The target was Immunity protein 51 from Actinomycetes, possibly just one domain of it. Its binding site combined several strands with neighbouring loops and offered a mix of aromatic, aliphatic and acidic side chains. The binder was a nanobody of 115 residues.

Target sequence: MTQQPPGELDGARVLQFALIGPAQPATGNTFHFGDFPDVVRGLALACYEGGKSVYLFYCDAEWNVLTDTCHSTSQDAIDQARFEFGGLEFQDL

Starting nanobody: QLQLVESGGGLVQAGGSMRLSCAASRNIRKMIMGWHRQAPGKQRELVAKILAGYTTEADSVKGRFTISRDNTKNTVYLQMNSLKVEDTAVYYCAAYDFRGNEDYWGQGTQVTVSS

Folding the sequences together gives this model.
């Protein structure tokens, strides 16, 4: 697993990221990755040029964007991530 | 407000092949898409799922069925090879949309495998 994402994912500028490993278990609250265990290995907060929303990108071990959620603020995106995964530690890029 | 429409089902001889299609009414690139089936008198079971380029298939169809998708057409496929009578069922397309936290289902298409 690359320890940091690229500065851009899916055309959006990455602001913050978190790694998902054994210390970040899925909580089971809202997420249907059960048929794809260990596929999500990183989370990134990103913004598109000219956009007002913050995207939470769900990424594999190579930082390919698998899916996303869209939020009004970075804190809303982080709250969603923590609802879905425990032990998250977000870092600035 | 996602609509899923299955097509491609019908009658096929054992050992034959068939491809099912599932047309979505909007972009499905970032959804978990799947195929389920229900044989008479049995519970609905997962056949295959796809998220981006990651796929999984049920053990009973592994090596014979392949899920794939064409994001430019908003369409998901199930390629079914080496069909067996036991594959006879109604096949349903399904989607999970993370942004809306919602599950969507098509109405199903019948696949009948004759000996």
């Amino acid at each position: 697993m690359t320890q940091q994402p690229p500065g851009e994912l899916d055309g959006a500028r990455v602001l913050q990221f978190a790694l998902i490993g054994p210390a970040q278990p899925a909580t089971g609250n809202t997420f249907h990755f059960g048929d794809f265990p260990d596929v999500v290995r990183g989370l990134a907060l990103a913004c598109y040029e000219g956009g007002k929303s913050v995207y939470l990108f769900y990424c594999d071990a190579e930082w390919n964007v698998l899916t996303d959620t869209c939020h009004s603020t970075s804190q809303d995106a982080i709250d969603q991530a923590r609802f879905e995964f425990g032990g998250l530690e977000f870092q600035d890029l | 407000q996602l609509q899923l429409v299955e097509s491609g089902g019908g009658l096929v001889q054992a050992g034959g092949s068939m491809r099912l299609s599932c047309a979505a009414s909007r972009n499905i690139r970032k959804m978990i898409m799947g195929w389920h089936r229900q044989a008479p008198g049995k519970q609905r079971e997962l056949v295959a799922k796809i998220l981006a380029g990651y796929t999984t298939e049920a053990d009973s169809v592994k090596g014979r069925f392949t899920i794939s998708r064409d994001n430019t057409k908003n369409t998901v496929y199930l390629q079914m090879n080496s069909l067996k009578v036991e594959d006879t069922a109604v096949y349903y397309c399904a989607a999970y949309d993370f942004r809306g936290n919602e599950d969507y289902w098509g109405q199903g298409t019948q696949v009948t495998v004759s000996s």

All structures and outcomes here came from computational prediction, not measurement. Numbering runs sequentially along each chain and follows no antibody scheme.

In the starting design, which served as the first lead, CDR1 met the target's acidic D10 and D68. CDR2 covered a hydrophobic patch formed by target F33, F36, V39 and L66, while CDR3 reached target H32, F33, T67 and D68.

## Variant 1: I32->N and L51->F

Swapping I32->N in CDR1 and L51->F in CDR2 was predicted to be very harmful. Binder I32 had rested against target H32 and F36, and binder L51 against target F33, F36 and L66. Afterwards, no reliable complex emerged. Either a polar amide or a bulky ring could have disturbed this packing, and the pair did not reveal which.

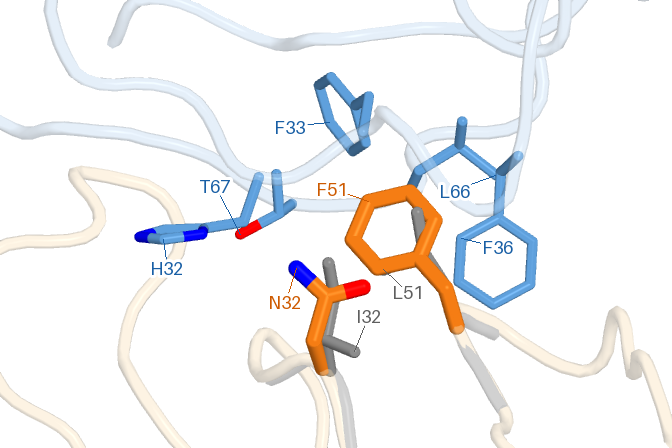
L51->F and I32->N are overlaid on the lead's pose near target H32, F33, F36 and L66, with old side chains gray, new ones orange and target residues blue. The close-ups each come from a single predicted structure, whose polar contacts are dashed; only those that persist from model to model count as bonds in the text.

## Variant 2: I50->L and Y54->F

With I50->L and Y54->F in CDR2, the nanobody underperformed badly in silico. I50 had only grazed target F36, whereas Y54 had lain against target F36, V39, D60 and L66 and hydrogen-bonded to D60. The variant could not be placed with confidence. Phenylalanine lacks the hydroxyl for that bond, a plausible cause, although the other swap may have contributed.

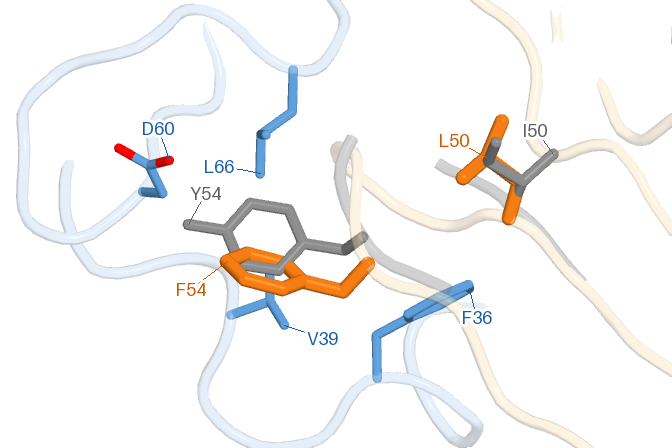
Y54->F and I50->L are overlaid on the lead's pose beside target F36, V39, D60 and L66.

## Variant 3: L51->Y

L51->Y alone made the nanobody far less likely to bind, by the model. Leucine had fitted among target F33, F36 and L66, and tyrosine gave no dependable pose. An aromatic neighbourhood does not always welcome another ring: this one was probably too large, or too polar at its tip.

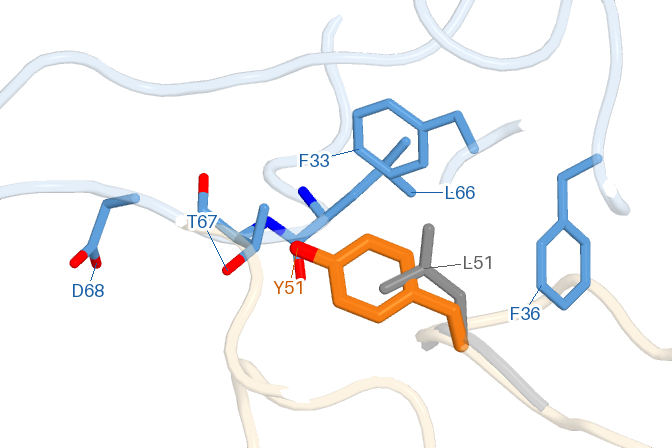
L51->Y is superimposed on the lead's pose among target F33, F36, L66, T67 and D68.

## Variant 4: I50->W and L51->K

The CDR2 pair I50->W and L51->K was predicted to do severe harm. A large ring replaced a residue that had just brushed target F36, and a charge replaced the leucine in the target's hydrophobic patch. The pose became uncertain. Burying lysine is generally costly, but tryptophan might also have distorted the loop.

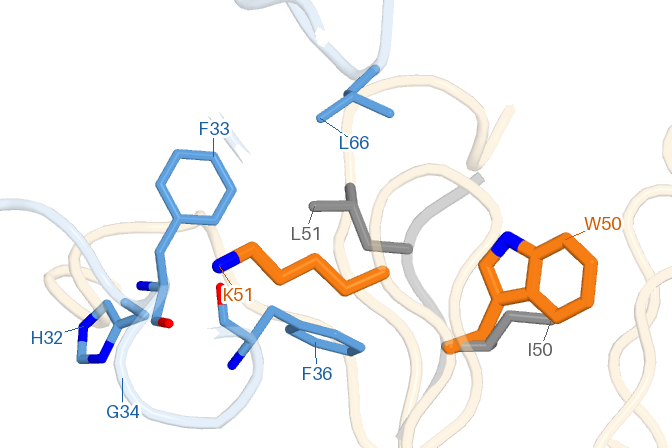
L51->K and I50->W are laid onto the lead's pose near target H32, F33, F36 and L66.

## Variant 5: L51->N

The L51->N variant underperformed the current lead by a wide margin in silico. No trustworthy arrangement replaced leucine's contacts with target F33, F36 and L66. Because asparagine is close to leucine in size, the result suggested that this position needed nonpolar character as well as a suitable volume.

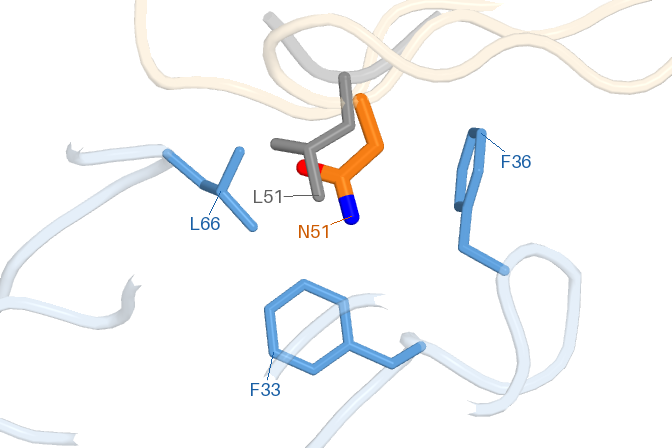
L51->N is overlaid on the lead's pose beside target F33, F36 and L66.

## Variant 6: I32->P

By the model, I32->P in CDR1 left binding much less likely. Isoleucine had leaned on target H32 and F36, and with proline the complex was poorly defined. Proline restricts the backbone and removes its amide hydrogen, so the damage may have involved loop shape as well as lost packing.

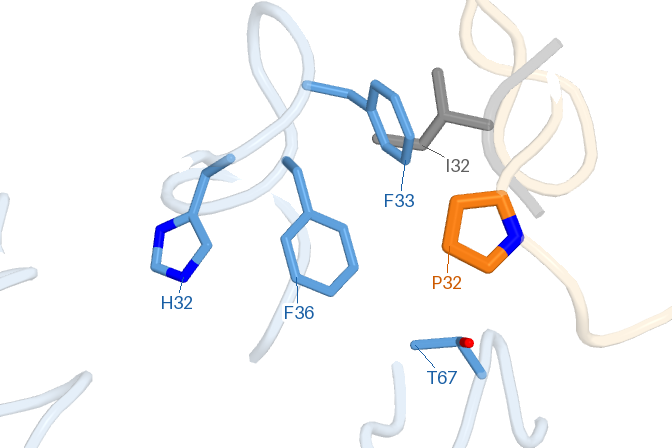
I32->P is shown with target H32, F33, F36 and T67.

## Variant 7: L51->E and N101->Q

Combining L51->E in CDR2 with N101->Q in CDR3 was predicted to be highly harmful. L51 had sat in the target's hydrophobic patch, while N101 had made no lasting contact. The variant found no convincing pose. A carboxylate facing target F33, F36 and L66 seemed the likelier problem, though neither swap was tested alone.

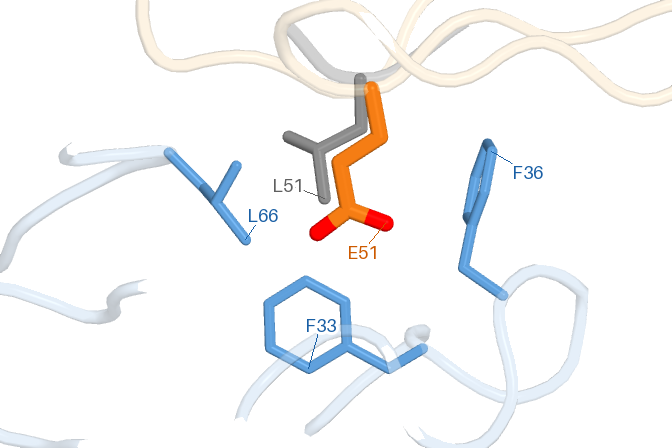
L51->E is laid onto the lead's pose among target F33, F36 and L66.

## Variant 8: Y54->S

Y54->S in CDR2 underperformed heavily in silico. Tyrosine had spanned target F36, V39 and L66 while bonding to target D60, and without it the pose was unreliable. Serine keeps a hydroxyl, but was presumably too short to reach the acid or cover the nonpolar surface.

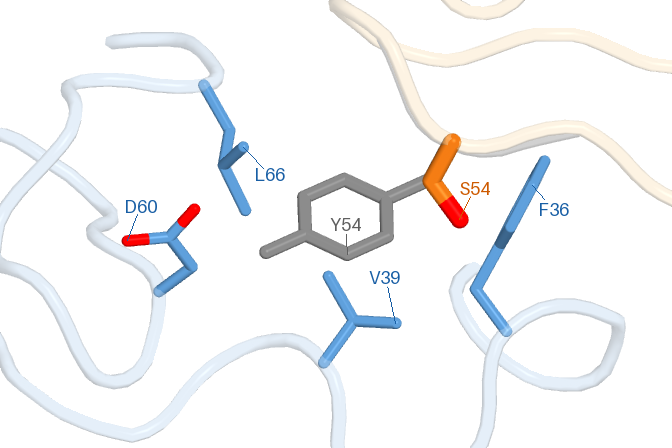
Y54->S is superimposed on the lead's pose near target F36, V39, D60 and L66.

## Variant 9: K30->N

After K30->N in CDR1, the model rated binding far less likely. Lysine had formed salt bridges with target D10 and D68, packed against target T67 and D68, and made a backbone hydrogen bond to T67. No clear pose remained. A short, neutral asparagine probably could not hold the two acids as a long, positive side chain had.

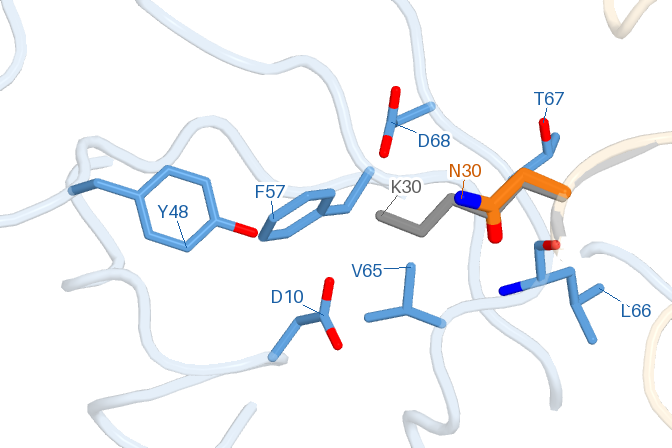
K30->N is overlaid on the lead's pose with target residues including D10, T67 and D68.

## Variant 10: G100->S

G100->S in CDR3 was predicted to be helpful, and this variant became the current lead. Neither glycine nor serine touched the target steadily. The pose shifted, and binder R29 lost its salt bridge to target D10, so the contacts did not explain the gain. One possibility is that serine, being less flexible than glycine, steadied the loop.

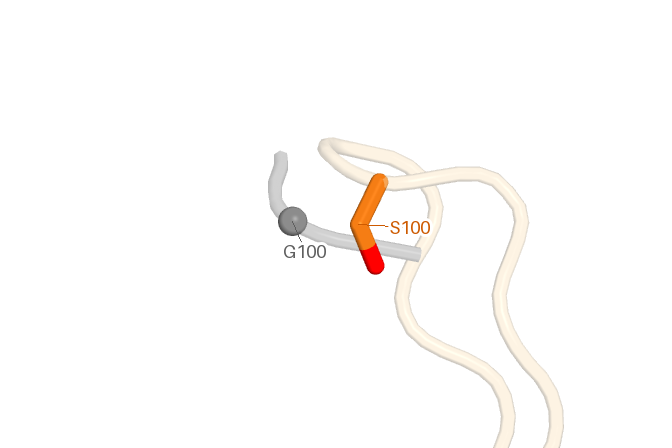
G100->S is shown with no target residue near enough to draw.

## Variant 11: A94->M and F98->I

Together, A94->M and F98->I in CDR3 greatly outperformed the current lead in silico, and both were carried forward alongside S100. Binder position 94 had no steady contact before or after. F98 had by then rested on target Y58 and T67, and isoleucine kept both while adding target H32 and T69.

The pose shifted again. Binder R29 regained its salt bridge to target D10, binder Y96 gained a hydrogen bond to target H32, and binder R99 settled against target D68. A compact, branched side chain may have let CDR3 sit more snugly on the strands, but methionine could have helped indirectly, so the credit belonged to the pair.

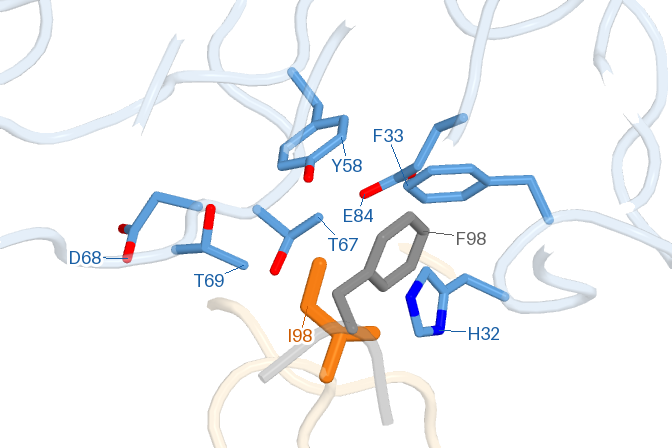
F98->I is shown among target residues including H32, Y58, T67 and T69.

## Variant 12: I98->V

The CDR3 swap I98->V was predicted to be strongly harmful. Where isoleucine had pressed against target H32, Y58, T67 and T69, valine only skimmed target T67, D68 and T69. Both are branched and hydrophobic, so the reach of one extra carbon appeared to matter.

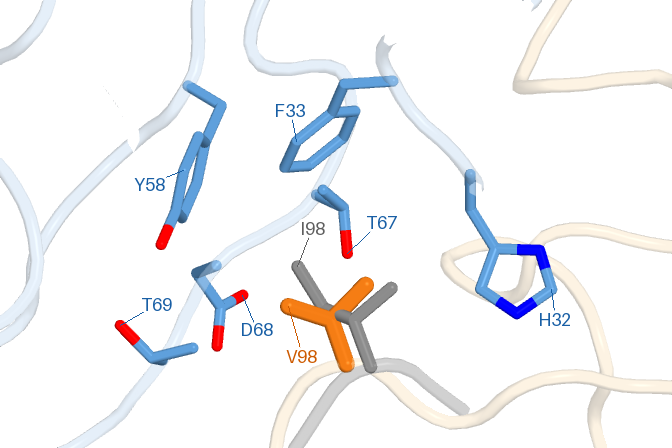
I98->V is shown near target H32, Y58, T67, D68 and T69.

## Variant 13: Y54->R

With Y54->R in CDR2, the nanobody was much less likely to bind, by the model. Tyrosine's packing and its hydrogen bond to target D60 gave way to an uncertain pose. Arginine could in principle pair with that acid, but it was probably a poor substitute for a ring against target F36, V39 and L66.

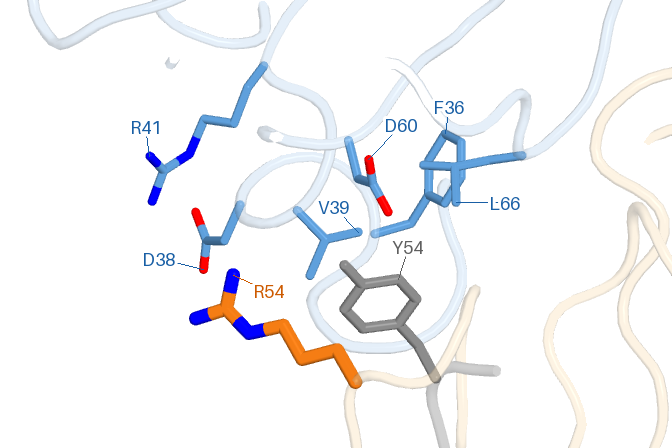
Y54->R is shown beside target F36, D38, V39, R41, D60 and L66.

## Variant 14: R29->H and I32->Y

The CDR1 swaps R29->H and I32->Y underperformed sharply in silico. R29 had paired with target D10, while binder I32 only brushed target H32 and F36 in the current lead. The variant had no reliable placement. Histidine is shorter than arginine and mostly neutral, and tyrosine may have crowded the interface, but their effects could not be separated.

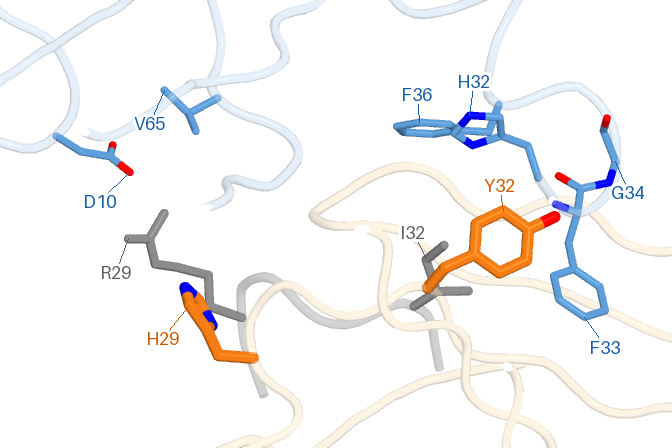
I32->Y and R29->H are shown with target residues including D10, H32, F33 and F36.

## Variant 15: I32->L

I32->L in CDR1 was predicted to be very harmful. Leucine packed against target H32, which isoleucine had touched only lightly, and binder R99 gained contact with target T69. However, target H32 lost its hydrogen bond from binder Y96 and its packing with binder I98, and binder R29 parted from target D10. A closer local contact seemed to have displaced more useful ones.

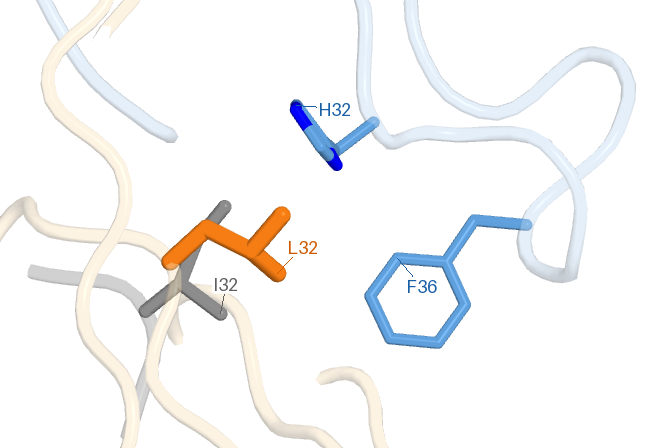
I32->L is shown next to target H32 and F36.

## Variant 16: I50->R

I50->R in CDR2 made binding far less likely, according to the model. Isoleucine had made only glancing contact with target F36, too little to explain why the variant had no dependable pose. It may instead have supported the shape of CDR2 in a way that a long, charged residue could not.

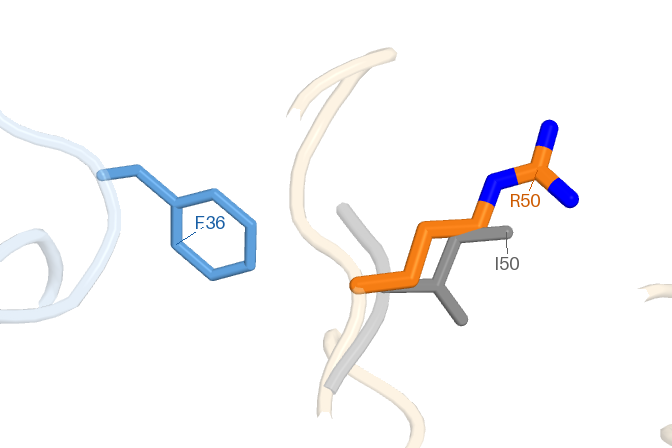
I50->R is laid onto the lead's pose near target F36.

## Variant 17: R29->D and Y54->S

Pairing R29->D in CDR1 with Y54->S in CDR2 gave a variant that underperformed severely in silico. The first swap put a negative charge where arginine had paired with target D10. The second removed the tyrosine that met target F36, V39, D60 and L66. No credible pose emerged, but Y54->S had already been very harmful in an earlier prediction, so the cost of the charge reversal remained unknown.

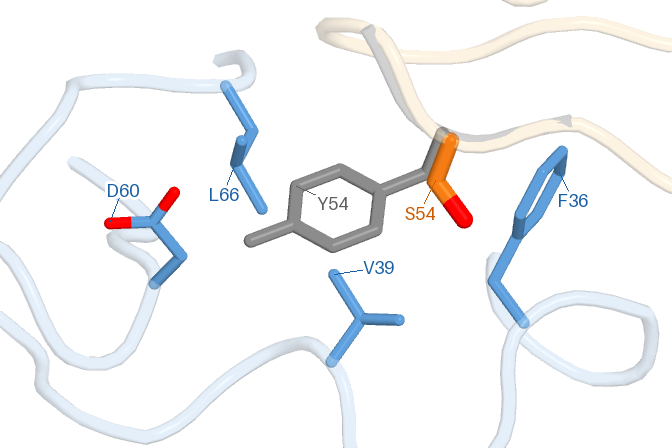
Y54->S is overlaid on the lead's pose among target F36, V39, D60 and L66.

## The best design and the target's preferences

The best design was variant 11, carrying A94->M, F98->I and G100->S. By the model, it was far more likely to bind than the starting nanobody, and its interface was predicted with confidence.

Final nanobody: QLQLVESGGGLVQAGGSMRLSCAASRNIRKMIMGWHRQAPGKQRELVAKILAGYTTEADSVKGRFTISRDNTKNTVYLQMNSLKVEDTAVYYCMAYDIRSNEDYWGQGTQVTVSS

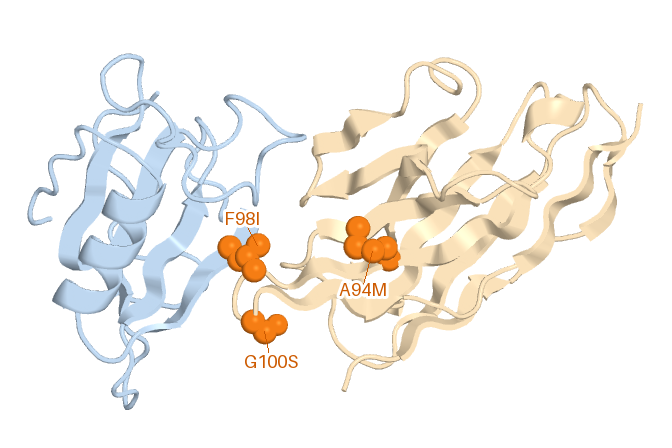
The final complex is shown with the target pale blue, the binder pale orange and the side chains that differ from the start as orange spheres.

The predictions favored a binder that covered the target's hydrophobic patch and met the surrounding acids with positive charges. In CDR2, that meant a medium-sized aliphatic L51 against target F33, F36 and L66, and Y54 supplying both a ring and a hydrogen bond to target D60. Binder K30 bridged target D10 and D68. Binder R29, K49 and R99 paired with target D10, D35 and D68 respectively, although their individual contributions were not tested.

In CDR3, the favored arrangement placed Y96 against target H32 and I98 across target H32, Y58, T67 and T69, accompanied by M94 and S100 outside the steady contacts. The predictions also favored keeping isoleucine at binder positions 32 and 50, despite their light contact. They argued against polar or bulky residues at 51, replacing the tyrosine at 54, removing the charge at 30, and even the conservative swaps to leucine at 32 and valine at 98.